# Minibinder mutations against DNA polymerase III subunit chi

The target is chi, an accessory subunit of bacterial DNA polymerase III. The site spans helix and loop residues and mixes exposed aromatic rings with many acidic side chains.

Target sequence: MAEPCQVDFYVLADADQSAERLACRLALMAWEQGYTAMLLTGSEQQARQIDDLLWESPPDRFLPHGRAGDDGPEAVTVGTADELTAGCGDVIINLSPDPVPEPGRFRRLLEFVPANDRERRRSREKFRHYRDQGLEPASHSIGRQ

Starting 63-residue minibinder: SAQRRRAAAPVQAFFARKAERGRLTAYIRRKSRKKLVRLLGLSEDEVDAMLDELEREGYRRRR

In silico complex, binder last:
Amino acid sequence: MAEPCQVDFYVLADADQSAERLACRLALMAWEQGYTAMLLTGSEQQARQIDDLLWESPPDRFLPHGRAGDDGPEAVTVGTADELTAGCGDVIINLSPDPVPEPGRFRRLLEFVPANDRERRRSREKFRHYRDQGLEPASHSIGRQ
Amino acid sequence: SAQRRRAAAPVQAFFARKAERGRLTAYIRRKSRKKLVRLLGLSEDEVDAMLDELEREGYRRRR
């Protein structure tokens, strides 16, 4: 009895907040808890940008990571949808513009809602998409502190 | 310090794995050394020397 995939939308209230930096922090937290995680991006260029960001952020921590689809040992990977496999692991962290395909493969699916109208509209479409597949997405407001 | 020793082992293991697969040089080419200077308490020259040694050791292990 596998539990259904838990889908969480992180709603950023402030334009100064970065979905990408939050995603990297959540990947670090997953790694610290012993989970595997993949950061899913919409393009090879975005994957390279996220790889650079995982290197830099947070500045006081180090997160071992690799490229999805490589035959490497890292628990945290970055890649595109073409690199998803049946055994992709525990957590999928979606930075791509598209919904995660076959979300039931994962224990958790993380989505981000940056503070702008286009991304909020896209996120509402993703929320509906997951709900239409029988998932129960939840939203979490991320405030300034 | 104990914090630096804790940080050094995961860093060295990560780079050793990349060097053994022939990927360390390409990976690190675009990365600022500032992160490693802070985490390890080394100068940039010392970081570069560490990375060079790991790359050499990885090459020997591949061949």

All structures and outcomes here are computed, not measured, with each effect judged by comparing predicted interfaces.

Initially, the binder's first helix lays Val11 and Phe14 against target Phe62. Its second helix surrounds target Trp55 with Tyr27, Ile28, Lys31 and Leu36. Each design is made from, and compared with, the best so far, called the reference.

## Ser32 to Asp, Arg38 to Tyr

Ser32 to Asp with Arg38 to Tyr is predicted to weaken binding greatly. Binder Ser32 originally grazes target Trp55 and Glu56, and Arg38 grazes target Pro59 and Asp60. The mutant cannot be placed reliably. Added negative charge may suit this acidic site poorly, but neither mutation is tested alone.

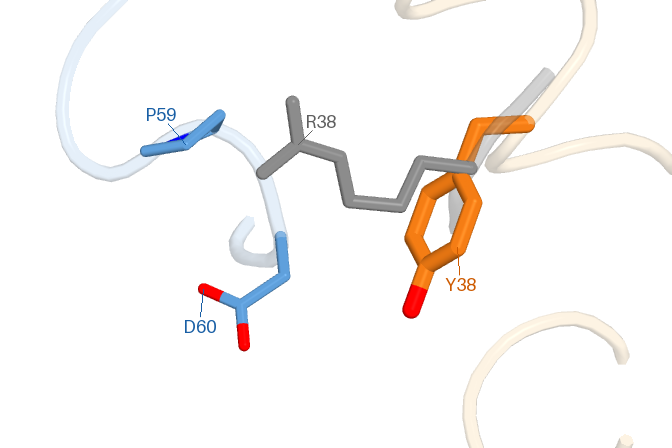
Arg38 to Tyr, with the old side chain gray, the new one orange, and target Pro59 and Asp60 blue. Here and below, any dashes link polar atoms that lie close in one sampled model; the text follows the consensus of the predictions, so the two can differ.

## Arg23 to Lys, Lys35 to Glu

Computed binding goes down with Arg23 to Lys and Lys35 to Glu. The binder sits differently, its loop residue Lys23 pairing with target Asp51 and Asp52. Lys35's hydrogen bonds to the target backbone at Trp55, Pro58 and Arg61 vanish, plausibly because glutamate cannot donate to carbonyls.

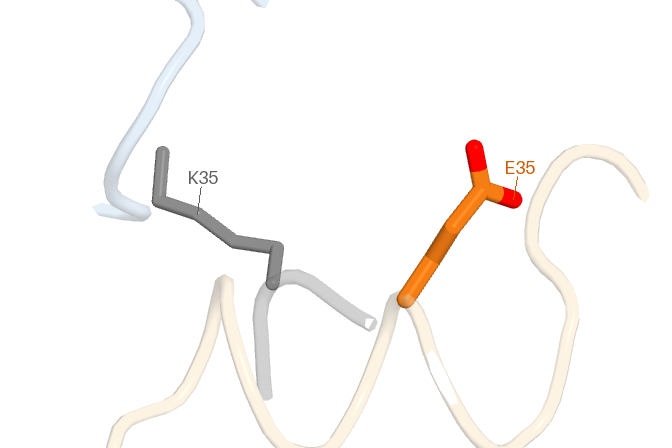
Lys35 to Glu, with the old binder overlaid on the new pose.

## Leu54 to Ala

Leu54 to Ala is favored by the calculation and enters the reference. Neither side chain at this third-helix position touches the target consistently, so the contacts do not explain the gain.

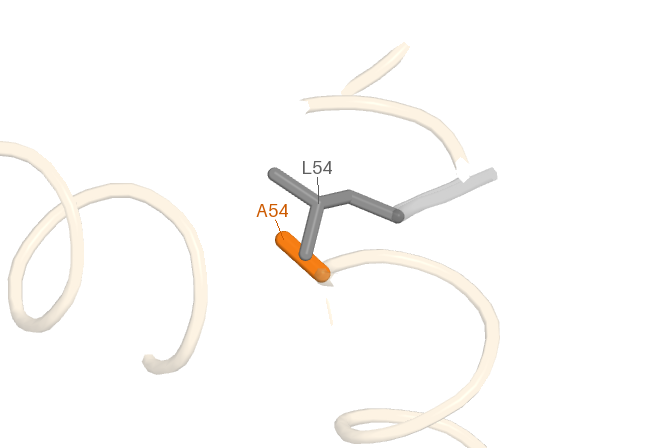
Leu54 to Ala, with no target residue near enough to draw.

## Arg38 to Gln

The modelled interaction gets much weaker with Arg38 to Gln. The arginine only brushes target Pro59, yet its replacement leaves no dependable pose. Lost positive charge may contribute.

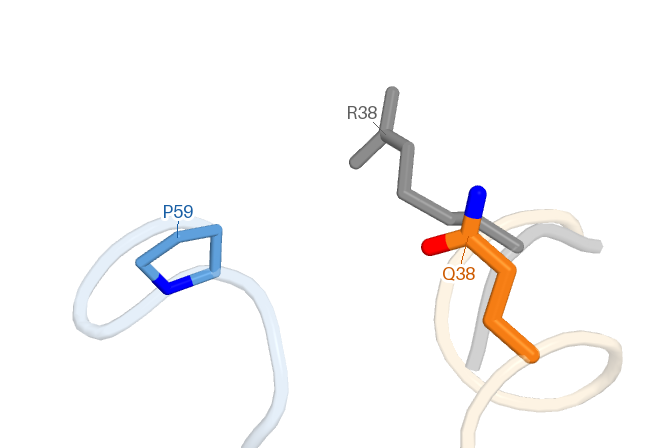
Arg38 to Gln beside target Pro59.

## Gln3 to Arg, Arg38 to Gln

Combining Gln3 to Arg with Arg38 to Gln is strongly disfavored by the calculation. Binder Gln3, in the first helix, has no stable contact to lose, and the mutant's placement is uncertain. Restoring the net charge here does not compensate for the change at 38.

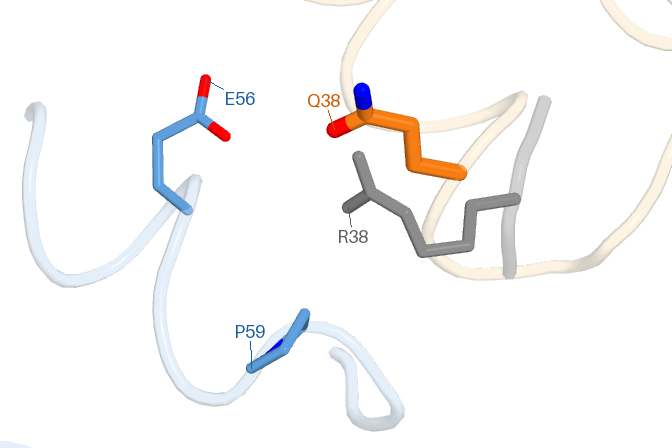
Arg38 to Gln, overlaid on the earlier pose, near target Glu56 and Pro59.

## Leu36 to Phe

Leu36 to Phe sends computed binding sharply down. The leucine rests on target Trp55, whereas the ring meets target Phe62 instead. The bulkier group probably fits less well, despite a new salt bridge from binder Arg38 to target Asp60.

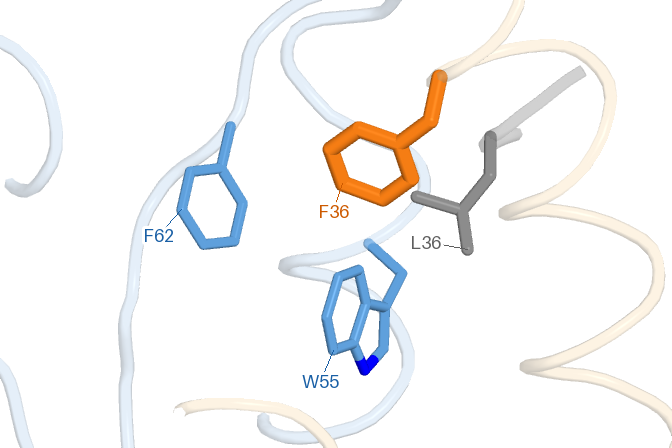
Leu36 to Phe with target Trp55 and Phe62.

## Ser32 to Ala, Arg38 to Gln

The design with Ser32 to Ala and Arg38 to Gln is expected to be a much stronger binder and becomes the reference. Ala32 packs against target Trp55, replacing a backbone hydrogen bond, and Gln38 bonds to the backbone of target Pro59. Binder Arg21, Arg23 and Tyr27 gain polar contacts with target Glu74, Asp71 and Asp52, respectively, while binder Phe15 and Ile28 leave the tryptophan.

Since Gln38 alone is disfavored, Ala32 makes the difference here, perhaps because a small nonpolar group sits snugly against the indole.

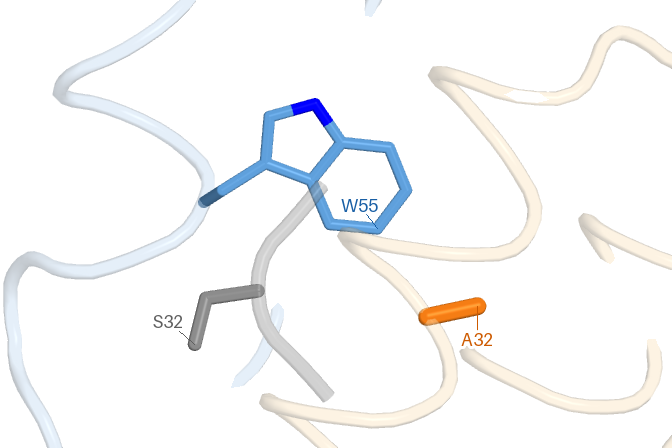
Ser32 to Ala beside target Trp55, with the old binder overlaid on the new pose.

## Arg23 to Asn, Lys35 to Met

Arg23 to Asn plus Lys35 to Met makes the modelled interaction far weaker. No reliable pose emerges. Asparagine cannot reproduce Arg23's salt bridge to target Asp71, nor methionine Lys35's hydrogen bonds to the target backbone, and either loss could matter.

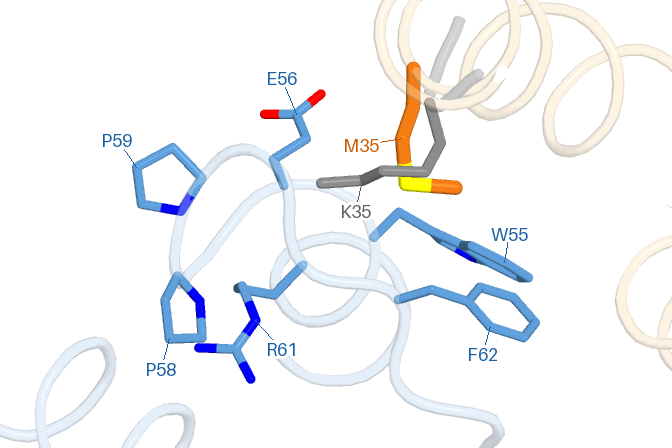
Lys35 to Met among target Trp55, Glu56, Pro58, Pro59, Arg61 and Phe62.

## Leu39 to Ala

Leu39 to Ala is predicted to weaken binding substantially. This second-helix position moves from target Asp60 to Arg61 as the pose shifts, and salt bridges to target Asp52, Asp71 and Glu74 break. Leucine's bulk may keep the binder in register.

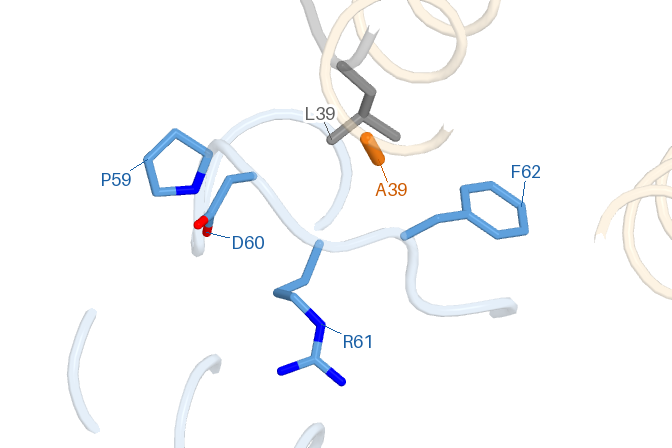
Leu39 to Ala beside target Pro59, Asp60, Arg61 and Phe62.

## Pro10 to Ile

Computed binding goes up with Pro10 to Ile, which is carried forward. Proline only skims target Phe62 and Pro64, while isoleucine packs against both and reaches target Trp31. Binder Gln3 and Ala7 also settle against target Arg61. Fuller hydrophobic coverage and a more regular first helix are plausible reasons.

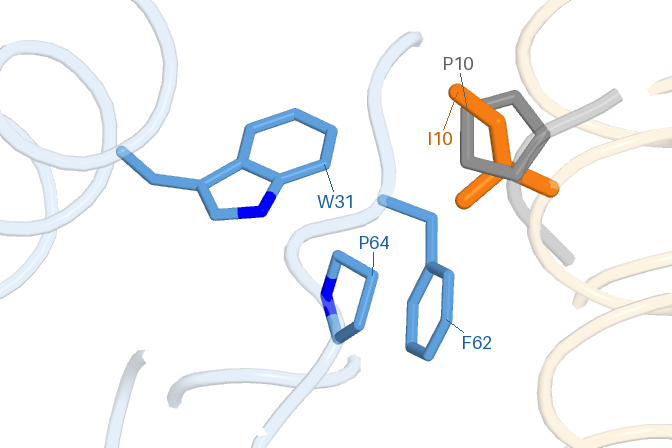
Pro10 to Ile with target Trp31, Phe62 and Pro64.

## Lys18 to Leu

The calculation disfavors Lys18 to Leu. This first-helix lysine forms a salt bridge with target Glu74, whereas leucine finds no lasting partner. Binder Lys31 also loses its pairing with target Asp52, so reduced charge complementarity may be responsible.

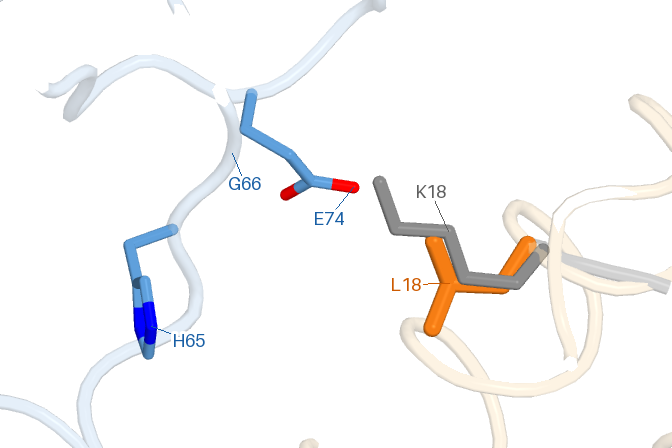
Lys18 to Leu near target His65, Gly66 and Glu74.

## Gln3 to Asn, Lys18 to Ala

With Gln3 to Asn and Lys18 to Ala, a far weaker binder is expected. Both shorten side chains that touch the target, at Arg61 and Glu74 respectively. The pose becomes uncertain, and the two effects cannot be separated.

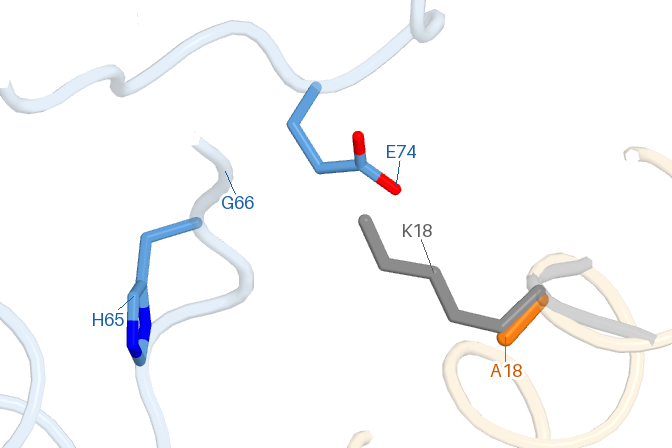
Lys18 to Ala, overlaid on the earlier pose, near target His65, Gly66 and Glu74.

## Ala32 to Tyr

Computed binding drops steeply with Ala32 to Tyr. Alanine lies directly against target Trp55, and the mutant finds no convincing placement, suggesting there is too little room for a ring.

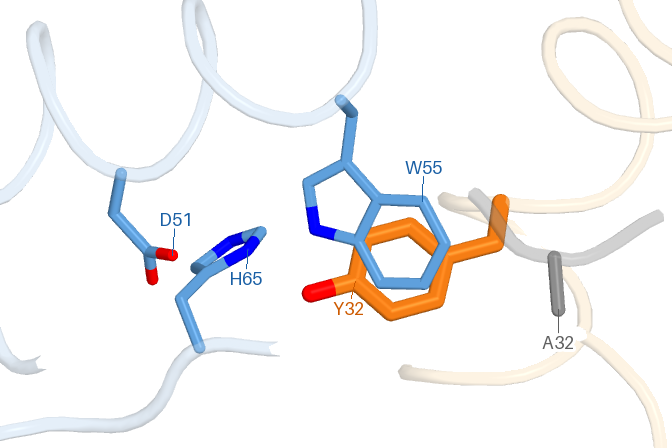
Ala32 to Tyr, overlaid on the earlier pose, near target Asp51, Trp55 and His65.

## Ala7 to Lys, Lys31 to Tyr

Ala7 to Lys together with Lys31 to Tyr is heavily disfavored by the calculation. The complex has no dependable pose. Lys7 might repel target Arg61, which alanine touches, and tyrosine cannot retain Lys31's salt bridges to target Asp52 and Glu56.

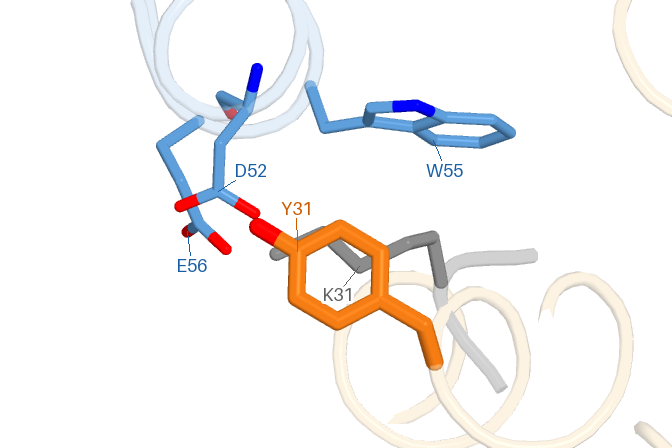
Lys31 to Tyr, overlaid on the earlier pose, near target Asp52, Trp55 and Glu56.

## Phe14 to Ile

Phe14 to Ile leaves computed binding about level, and the reference stays. The ring touches target Trp55, Phe62, Pro64 and Glu74, of which isoleucine keeps only Pro64. New hydrogen bonds elsewhere, including binder Tyr27 to target Asp51, may offset the loss.

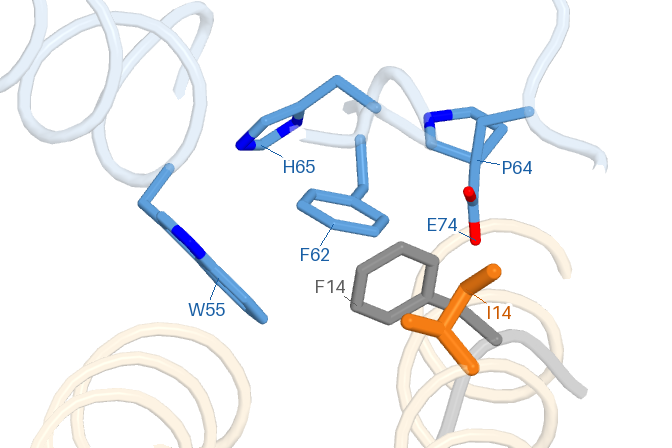
Phe14 to Ile among target Trp55, Phe62, Pro64, His65 and Glu74.

## Ala7 to Asp, Arg23 to Phe

Ala7 to Asp with Arg23 to Phe is predicted to strengthen binding, and both join the reference. Asp7 keeps alanine's packing against target Arg61, adding a salt bridge to it and a hydrogen bond to the backbone of target Phe62. Phe23 rests against target Asp71, which arginine now hardly reaches. Either mutation, or both, could supply the gain.

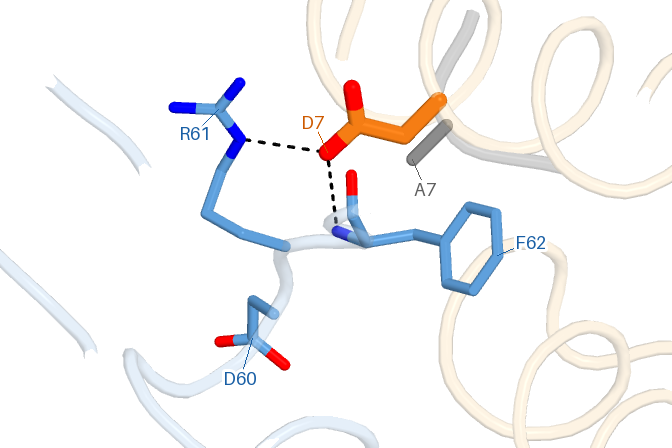
Ala7 to Asp beside target Asp60, Arg61 and Phe62.

## Tyr27 to Arg

The modelled interaction is essentially unchanged by Tyr27 to Arg, which is not kept. A hydrogen bond to target Asp52 becomes salt bridges to target Asp51 and Asp52. The cost of desolvating these charges may cancel their attraction.

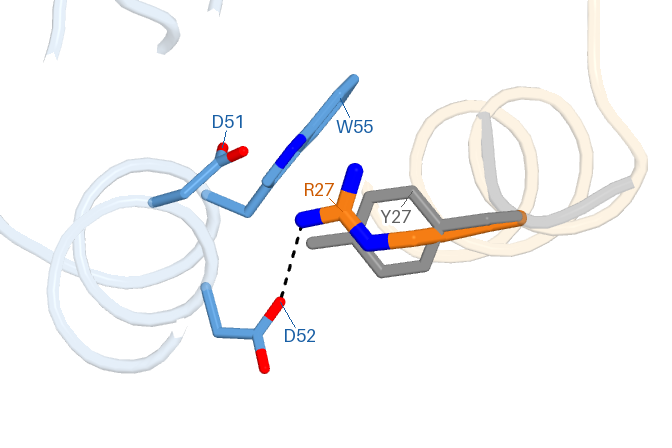
Tyr27 to Arg with target Asp51, Asp52 and Trp55.

## Phe14 to Tyr, Lys34 to Leu

Phe14 to Tyr and Lys34 to Leu together make little difference to computed binding, so the reference stands. Tyr14 preserves the ring's packing and bonds to the backbone of target His65, while Leu34 gives up the second helix's salt bridge to target Glu56. The effects may cancel, or both may be small.

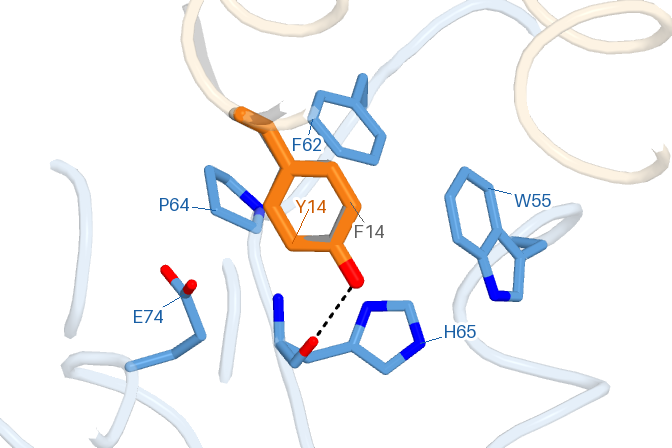
Phe14 to Tyr among target Trp55, Phe62, Pro64, His65 and Glu74.

## Asp7 to Trp, Val11 to Asn

Asp7 to Trp with Val11 to Asn is expected to give a much weaker binder. Its placement is unresolved. Tryptophan cannot form the salt bridge to target Arg61, and asparagine puts a polar group where valine covers target Phe62. Both changes may contribute.

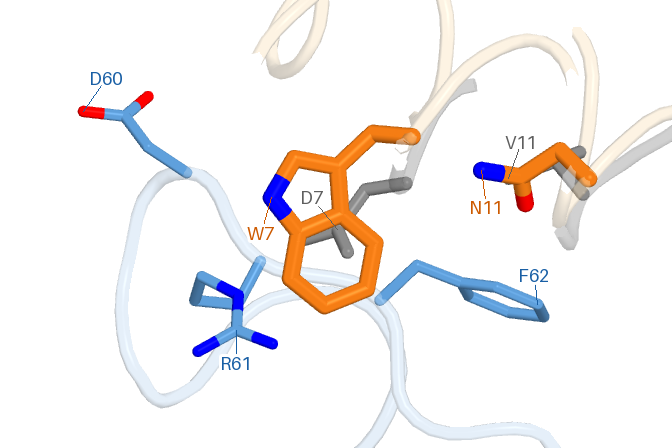
Asp7 to Trp and Val11 to Asn, overlaid on the earlier pose, near target Asp60, Arg61 and Phe62.

## The resulting design

The best design carries Ala7 to Asp, Pro10 to Ile, Arg23 to Phe, Ser32 to Ala, Arg38 to Gln and Leu54 to Ala. It is expected to be a far stronger binder than the start, and its interface is confidently predicted.

Final sequence: SAQRRRDAAIVQAFFARKAERGFLTAYIRRKARKKLVQLLGLSEDEVDAMLDEAEREGYRRRR

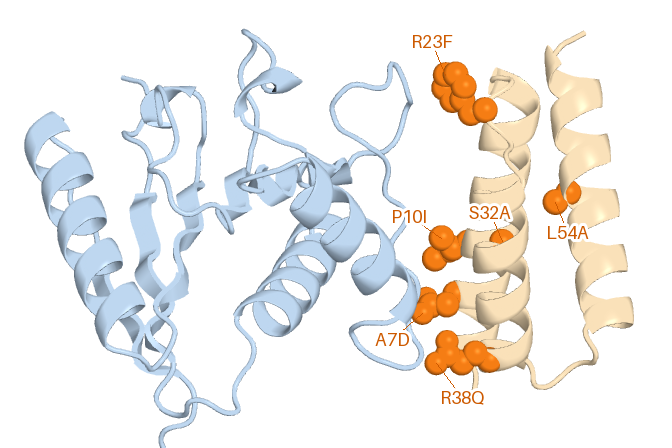
The final complex, with the target pale blue, the binder pale orange and the mutated side chains as orange spheres.

## What this target wants

On the binder's first helix, the predictions favor nonpolar side chains at 10, 11 and 14, covering target Trp31, Phe62 and Pro64. Position 14 tolerates isoleucine in place of a ring. Charged residues flank this patch: Asp7, favored as part of a pair, meets target Arg61, while Arg17 and, in some models, Lys18 meet target Glu74.

On the second helix, they favor a small Ala32 against target Trp55 and leucines at 36 and 39. Binder Lys31 pairs with target Asp52, and binder Lys35 donates hydrogen bonds to the target backbone. Both look worth keeping, although they are replaced only in double mutants. Binder position 27 accepts tyrosine or arginine opposite target Asp52.

The calculations argue against rings at binder positions 32 and 36, trimming Leu39, removing the charge at 18, and using Gln38 without Ala32. Extra salt bridges alone do not guarantee better predicted binding.